Engineer: The target is the DUF721 domain-containing protein from Candidatus Yanofskybacteria.

Target sequence: MFKSIGIITEKRKNFFKNRITKDNSVKDAMEEFLNIFFIKEKKLFKNKITVVISGNNLIISAPNKIVANEMAMRIGELTMIFKKKNLLFDRVIIK

Starting binder: DKEFDYYIKKISKILRKIARLLKKKRIKKRREFFKKLRAYRYRFKIIKEGEKKGEDPELVKLAFKRLLEAAKKLYREVKRDIQ

Here is the predicted structure of the unmutated complex.
Amino acid sequence: MFKSIGIITEKRKNFFKNRITKDNSVKDAMEEFLNIFFIKEKKLFKNKITVVISGNNLIISAPNKIVANEMAMRIGELTMIFKKKNLLFDRVIIK
Amino acid sequence: DKEFDYYIKKISKILRKIARLLKKKRIKKRREFFKKLRAYRYRFKIIKEGEKKGEDPELVKLAFKRLLEAAKKLYREVKRDIQ
């Protein structure tokens, strides 16, 4: 009993792989967005943007309201990048 | 410091000019332009608050510069839409 190993079933393995793949795809899409719109304009941030998937929603946390608003103005461009990567969310929330 | 005062004065002036046109002229897309004006006034407020809070001066400068450029574009669009 003490040597019972929690065997990761094939279903659980696929769940973890799918979640990791989705998380990585979101991080890649976010990095692409930031590189396109903020490298040219100098650095606006110090890499303090965090992105969390919560259910079917994407939550983007900015270090301040200036950065949050700059991203919100380009939400359409961000959505297009997500769409190209087959990332669909019910809501994209920028805080 | 003098650079922030420049942007504040310029942005304030052009937002007031836009508001005056939207109130006094026949504008085809008046409601849409007022919505943009409200958004730009909010944007102006948060940048000024960030400056007061001591946010990165380069971030504040870039945000002011972008807002001024956007406000100038909105002003031209409003003028073009006068009937």

Every structure and outcome here reflects a computed view of the interface, not a laboratory measurement.

The first step gives the binder phenylalanine in place of Arg43, valine in place of Ile47, arginine in place of Leu59 and glutamine in place of Arg66. What happens?

Analyst: Predicted binding is far weaker, with no reliable placement of the binder. Originally, binder Leu59 rests on target Ile66 and Val67, while binder Arg66 forms salt bridges with target Glu41 and Glu70. Disturbing both may be costly, but the four mutations cannot be separated.

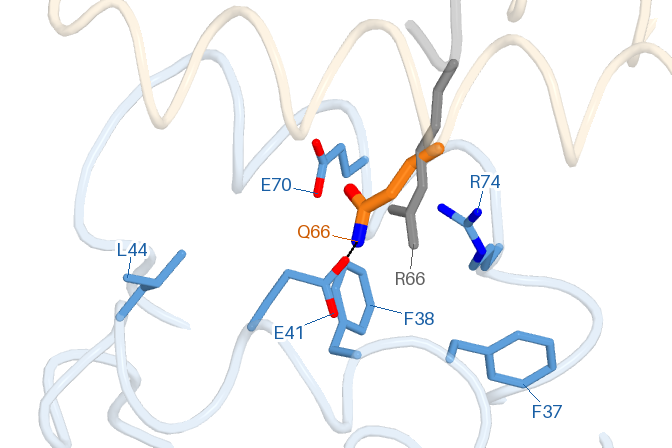
Glutamine in place of Arg66 near target Phe37, Glu41 and Glu70, with the old side chain gray, the new one orange and target residues blue. Throughout, dashed lines are the polar contacts of just the one model drawn; only those that persist from model to model count as bonds in the text.

Engineer: What about alanine in place of Ile46, in the binder's second helix?

Analyst: It weakens predicted binding. Isoleucine lies against target Lys65 and Asn69, which alanine hardly reaches. New contacts, from binder Tyr40 to target Met73 and binder Glu49 to target Lys65, apparently do not compensate.

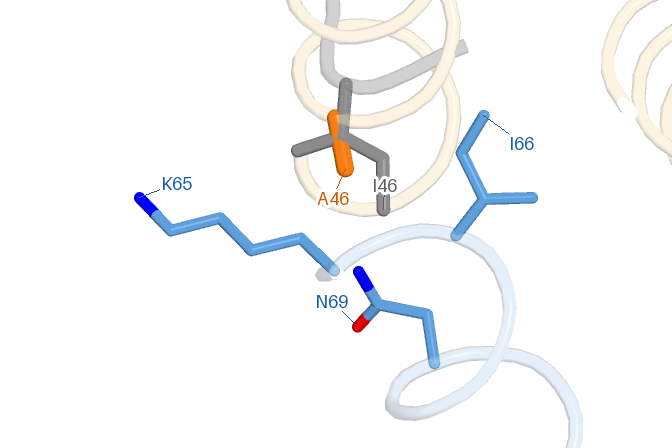
Alanine in place of Ile46, with target Lys65, Ile66 and Asn69.

Engineer: And leucine in place of Ile46, tyrosine in place of Glu55, methionine in place of Leu59 and glutamate in place of Ala63?

Analyst: Binding is predicted to be much weaker, and the new contacts are uncertain. Binder Ala63 sits near target Ile66 and Glu70, so glutamate there might bring crowding or charge repulsion, though any of the four could contribute.

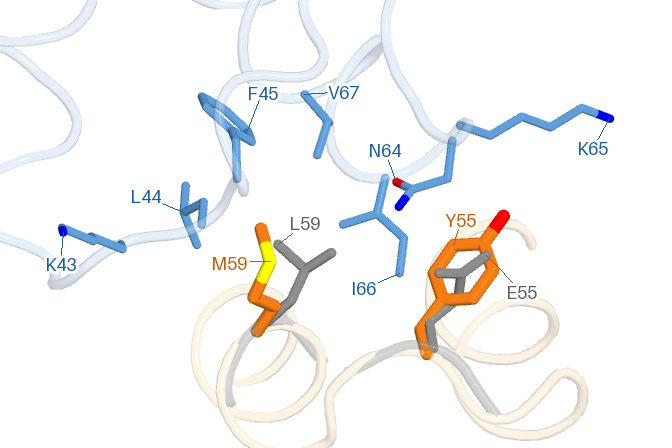
Methionine in place of Leu59 and tyrosine in place of Glu55, overlaid on the earlier pose near target Leu44, Asn64 and Ile66.

Engineer: How does phenylalanine in place of Leu59 do alone?

Analyst: Predicted binding is weaker. From the binder's third helix, the ring keeps leucine's contacts with target Ile66 and Val67 and adds Leu44 and Phe45. Those contacts don't explain the loss; perhaps the ring is too bulky for this hydrophobic patch.

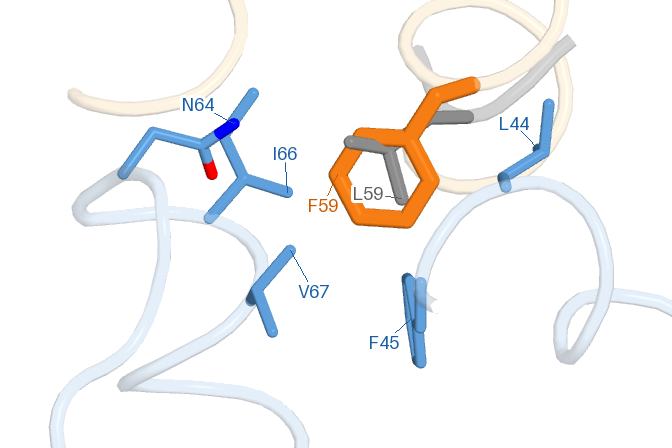
Phenylalanine in place of Leu59, with target Leu44, Phe45, Ile66 and Val67.

Engineer: Next come lysine in place of Tyr42, tyrosine in place of Glu55, lysine in place of Leu59 and valine in place of Ala63.

Analyst: These give far weaker predicted binding and no dependable pose. A charge where binder Leu59 meets target Ile66 and Val67 is a plausible cause, but it is not isolated.

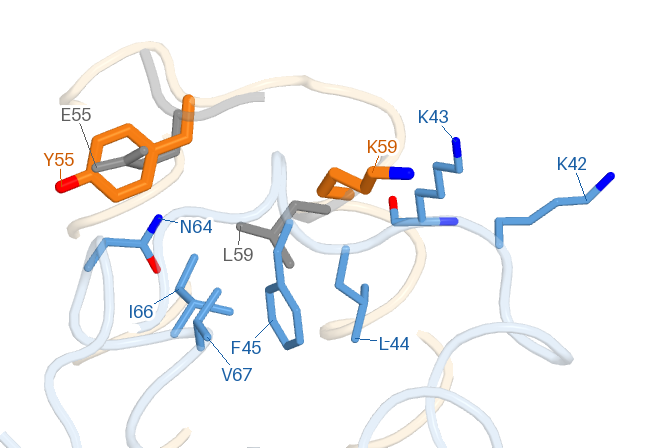
Lysine in place of Leu59 and tyrosine in place of Glu55, overlaid on the earlier pose near target Asn64, Ile66 and Val67.

Engineer: What does valine in place of Arg43 do?

Analyst: Modelled binding is weaker. This second-helix position trades contact with target Met73 for Asn69, which binder Ile46 stops touching. Valine may be too short to reach the methionine.

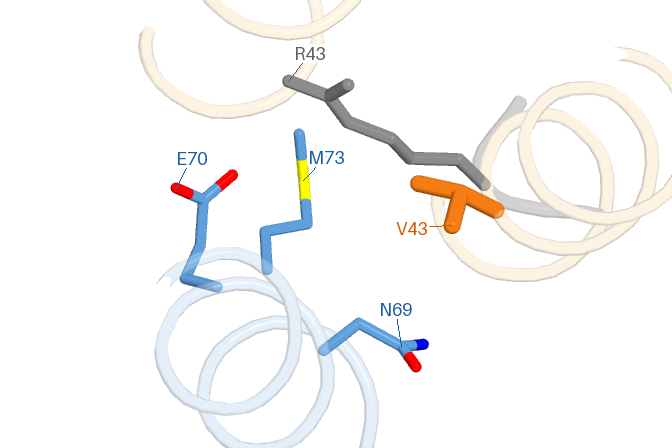
Valine in place of Arg43, with target Asn69, Glu70 and Met73.

Engineer: Suppose the binder takes phenylalanine in place of Arg43, glutamine in place of Glu55, histidine in place of Val60 and lysine in place of Leu62.

Analyst: Predicted binding weakens greatly. The original side chains meet target Met73, Asn64, Ile66 and Glu41 respectively, the valine only lightly. The variant's placement is too uncertain to tell which change matters.

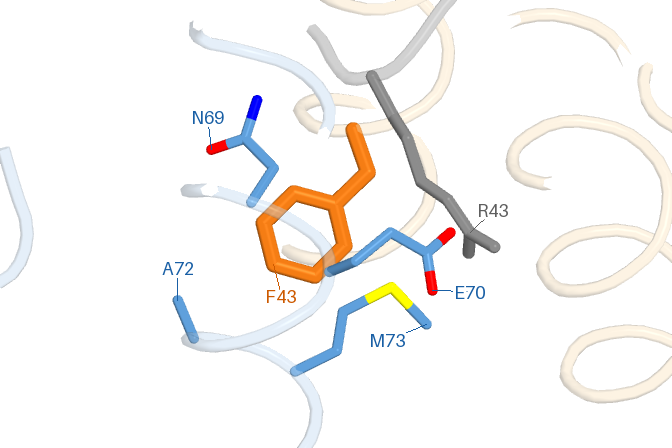
Phenylalanine in place of Arg43, with target Asn69, Glu70, Ala72 and Met73.

Engineer: And tryptophan in place of Arg66, in the third helix?

Analyst: Predicted binding is about the same, so the starting design remains the current lead. Arginine bridges to target Glu41 and Glu70 and hydrogen-bonds to the Phe37 backbone, but lies near the target's positive Arg74. Tryptophan instead rests against target Phe38, Glu41, Phe45 and Glu70, seemingly an even trade.

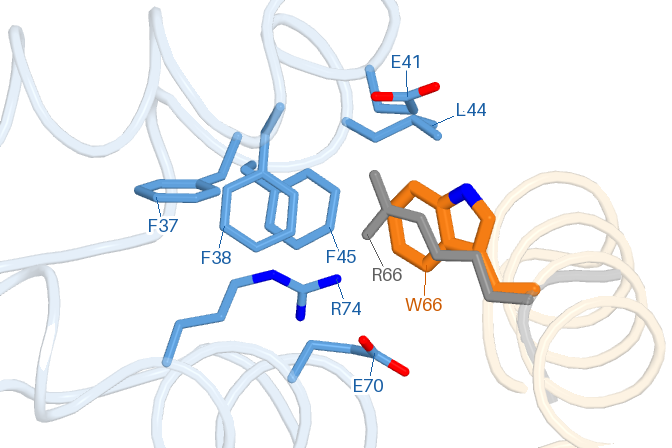
Tryptophan in place of Arg66, with target Phe38, Glu41, Phe45 and Glu70.

Engineer: What about asparagine in place of Leu59 with lysine in place of Arg66?

Analyst: The pair makes predicted binding far weaker, leaving no trustworthy pose. Lysine preserves the charge, whereas asparagine puts a polar group where leucine meets target Ile66 and Val67, making it the likelier cause.

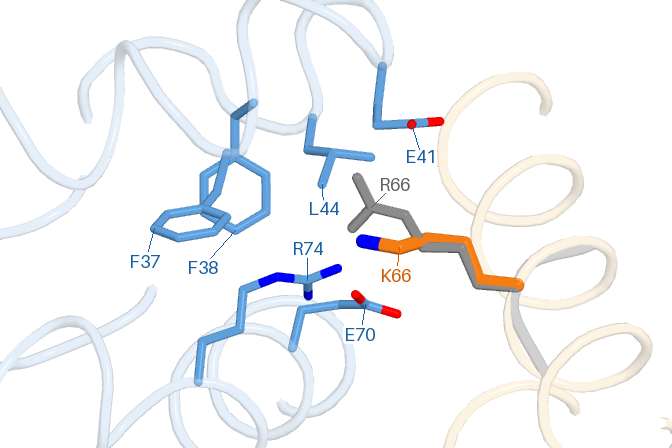
Lysine in place of Arg66, overlaid on the earlier pose near target Glu41, Glu70 and Arg74.

Engineer: In the binder's loop, how does arginine in place of Glu55 fare?

Analyst: Weaker binding is predicted. Arginine still touches target Asn64 but loses glutamate's hydrogen bond to it, suggesting that an acceptor is useful here.

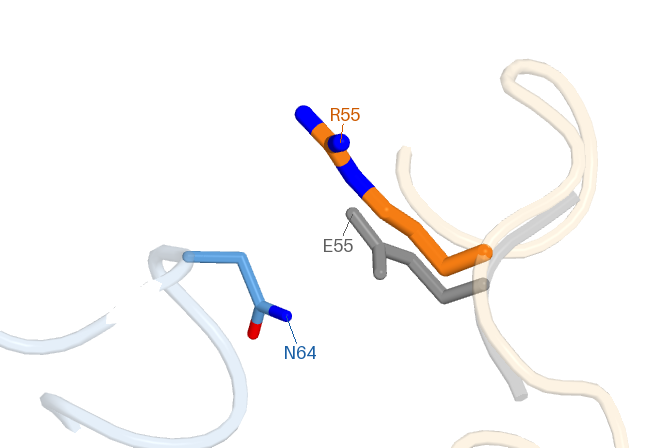
Arginine in place of Glu55, with target Asn64.

Engineer: This step combines arginine in place of Tyr42 with lysine in place of Arg66.

Analyst: Predicted binding is stronger, and this becomes the current lead. Binder Lys66 keeps both salt bridges and lies against target Glu41, though the backbone hydrogen bond goes. Binder Tyr42 only grazes target Asn69, and its replacement has no lasting contact. Binder Glu58 and Leu62 also gain contacts with target Leu44 and Lys40 respectively. Neither mutation can take sole credit.

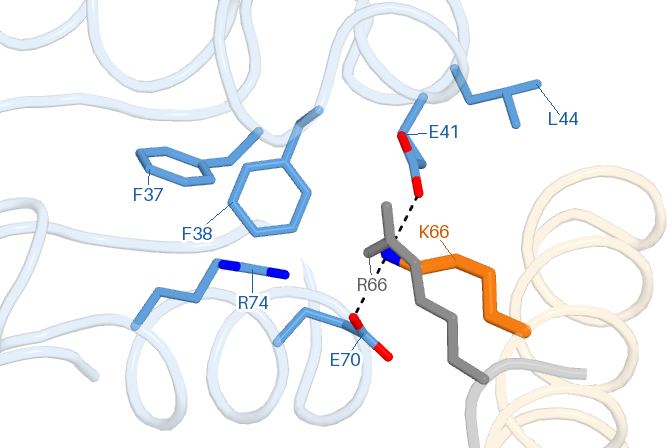
Lysine in place of Arg66, with target Phe37, Glu41, Glu70 and Arg74.

Engineer: On that lead, what does phenylalanine in place of Arg43 do?

Analyst: It makes predicted binding far stronger and is carried forward. Arginine touches target Met73 and forms a salt bridge with Glu70; the ring spreads across target Ile66, Asn69, Glu70 and Met73. Binder Lys66 also gains the hydrogen bond to target Phe37's backbone. Broad nonpolar packing seems worth more than the salt bridge, a benefit probably masked in earlier combinations.

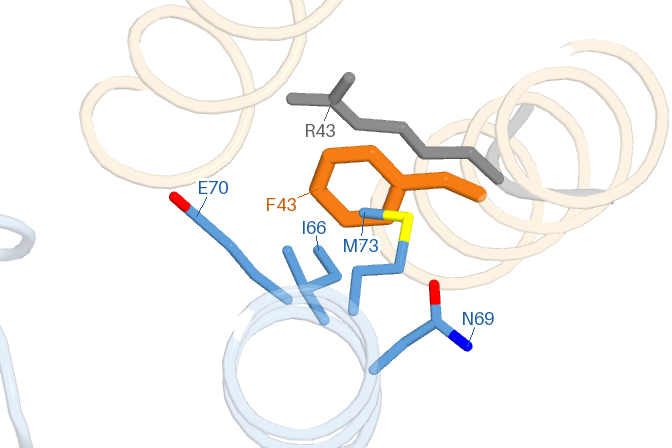
Phenylalanine in place of Arg43, with target Ile66, Asn69, Glu70 and Met73.

Engineer: And glycine in place of Ala39 with phenylalanine in place of Leu59?

Analyst: Predicted binding comes out weaker. Binder position 39 only brushes target Met73 either way, though glycine may loosen the helix. Leucine contacts target Phe45 and Ile66, and the ring adds Glu41, Leu44, Asn64 and Val67. Again, wider contact here accompanies a poorer result.

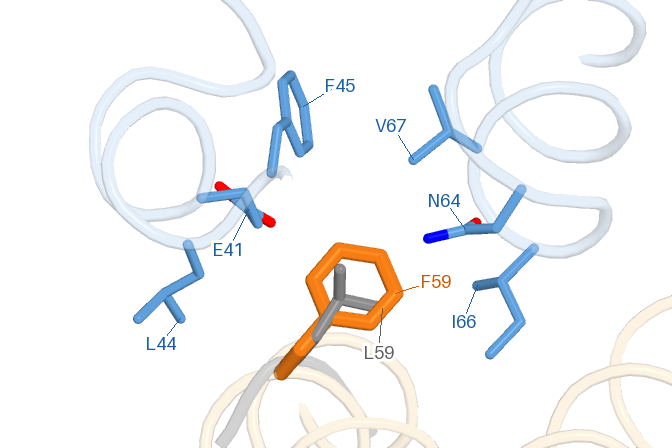
Phenylalanine in place of Leu59, with target Glu41, Leu44, Phe45 and Ile66.

Engineer: What of threonine in place of Ile11, lysine in place of Arg26, alanine in place of Ile46 and isoleucine in place of Leu62?

Analyst: Predicted binding is essentially unchanged, and the current lead stays. Binder positions 11 and 26 make no persistent target contact. Alanine keeps target Asn69 but gives up Lys65 and Ile66, while isoleucine keeps target Glu41 but loses Lys40. Binder Leu59 gains target Leu44, perhaps offsetting this.

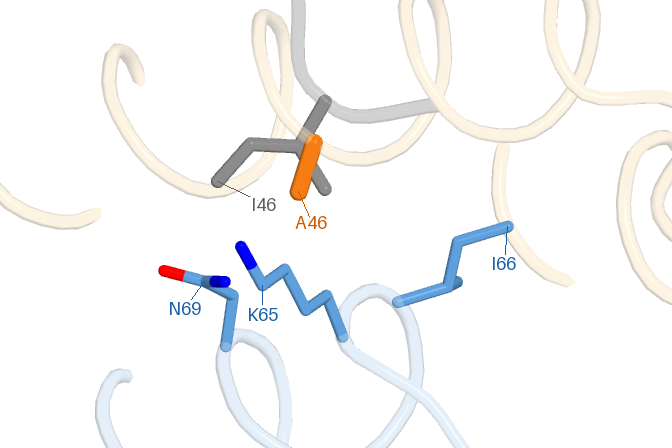
Alanine in place of Ile46, with target Lys65, Ile66 and Asn69.

Engineer: Now take alanine in place of Ile46, isoleucine in place of Leu62, glutamine in place of the binder's Lys65 and phenylalanine in place of Ala70.

Analyst: Together they strengthen predicted binding, and all four enter the current lead. Binder Phe70, in the third helix, reaches target Met73 and Arg74, where alanine has no stable contact. Binder Ala46 retains target Lys65, binder Ile62 retains target Glu41, and binder position 65 remains unengaged. Binder Asp56 and Leu59 pick up target Leu44. The new ring is an appealing explanation, but it is never tested alone.

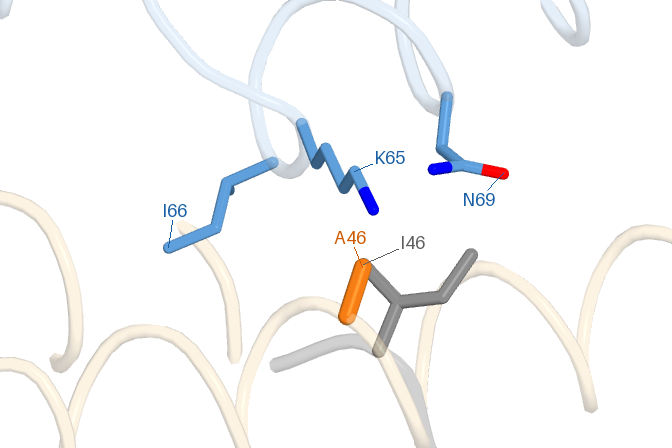
Alanine in place of Ile46, beside target Lys65, Ile66 and Asn69.

Engineer: How about lysine in place of Arg42 and aspartate in place of Glu58?

Analyst: Predicted binding holds about level, and neither is kept. Both preserve charge. Lysine gains contact with target Asn69, while the shorter aspartate nearly loses target Leu44 and binder Ala46 leaves target Lys65. These shifts may cancel.

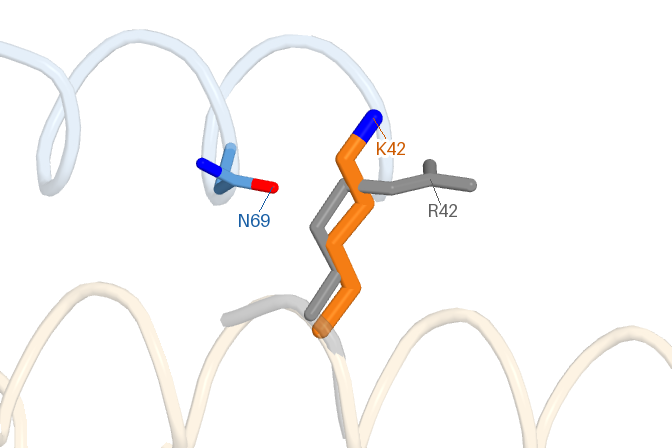
Lysine in place of Arg42, with target Asn69.

Engineer: And valine in place of Leu59?

Analyst: There is little change in predicted binding, so leucine stays. Valine loses target Ile66 but keeps Leu44 and Phe45, suggesting that a smaller aliphatic side chain suffices.

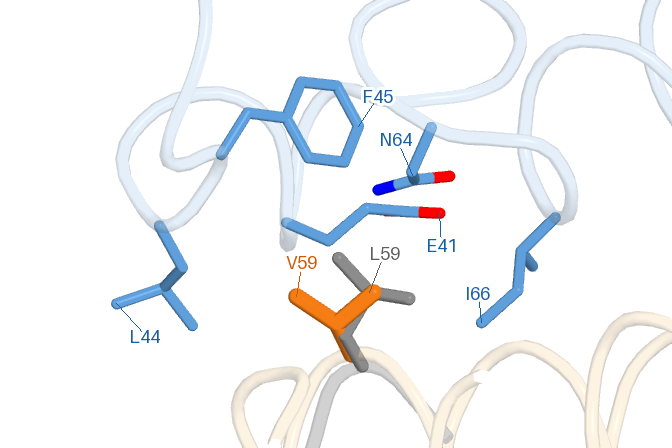
Valine in place of Leu59, with target Leu44, Phe45 and Ile66.

Engineer: What follows from leucine in place of Ala46 and leucine in place of Ile62?

Analyst: Predicted binding is weaker. Binder position 46 shifts from target Lys65 to Asn69, and position 62 regains target Lys40. Meanwhile, binder Asp56 and Leu59 both lose target Leu44, which may reflect a less favorable seating of the binder.

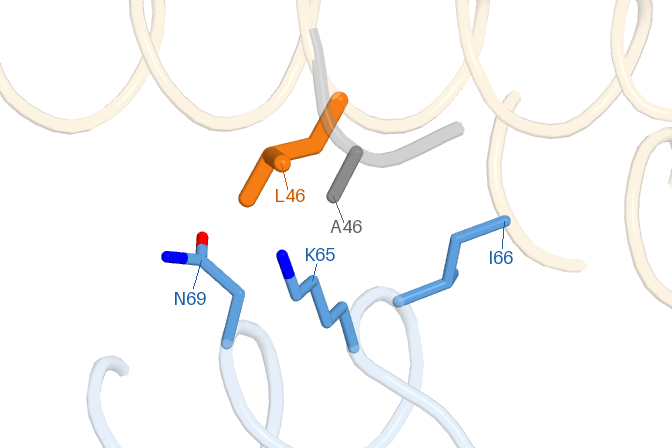
Leucine in place of Ala46, with target Lys65, Ile66 and Asn69.

Engineer: Which design is best overall?

Analyst: The one carrying Arg42, Phe43, Ala46, Ile62, Gln65, Lys66 and Phe70. Its predicted binding is far stronger than the starting design's, and its interface is modelled with confidence.

Final binder: DKEFDYYIKKISKILRKIARLLKKKRIKKRREFFKKLRAYRRFFKAIKEGEKKGEDPELVKIAFQKLLEFAKKLYREVKRDIQ

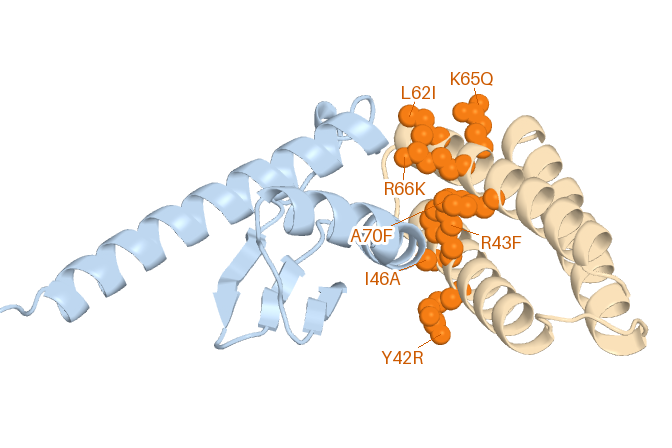
The final complex, with the target pale blue, the binder pale orange and side chains that differ from the start as orange spheres.

Engineer: So what does this target want from a binder?

Analyst: The predictions favor phenylalanine at binder position 43, covering target Ile66, Asn69, Glu70 and Met73; this is the clearest single gain. A second ring at 70, against target Met73 and Arg74, belongs to the best combination, along with alanine at 46 and isoleucine at 62. They favor leucine or valine at binder position 59, facing target Leu44 and Phe45, and glutamate over arginine at 55, beside target Asn64. Binder position 66 suits a positive side chain between target Glu41 and Glu70, although tryptophan is tolerated in the starting design.

In the binder, the predictions argue against phenylalanine at 59, valine at 43 and shrinking 46 alone in the starting design. Charged or polar residues at 59 also look risky, though they appear only alongside other mutations.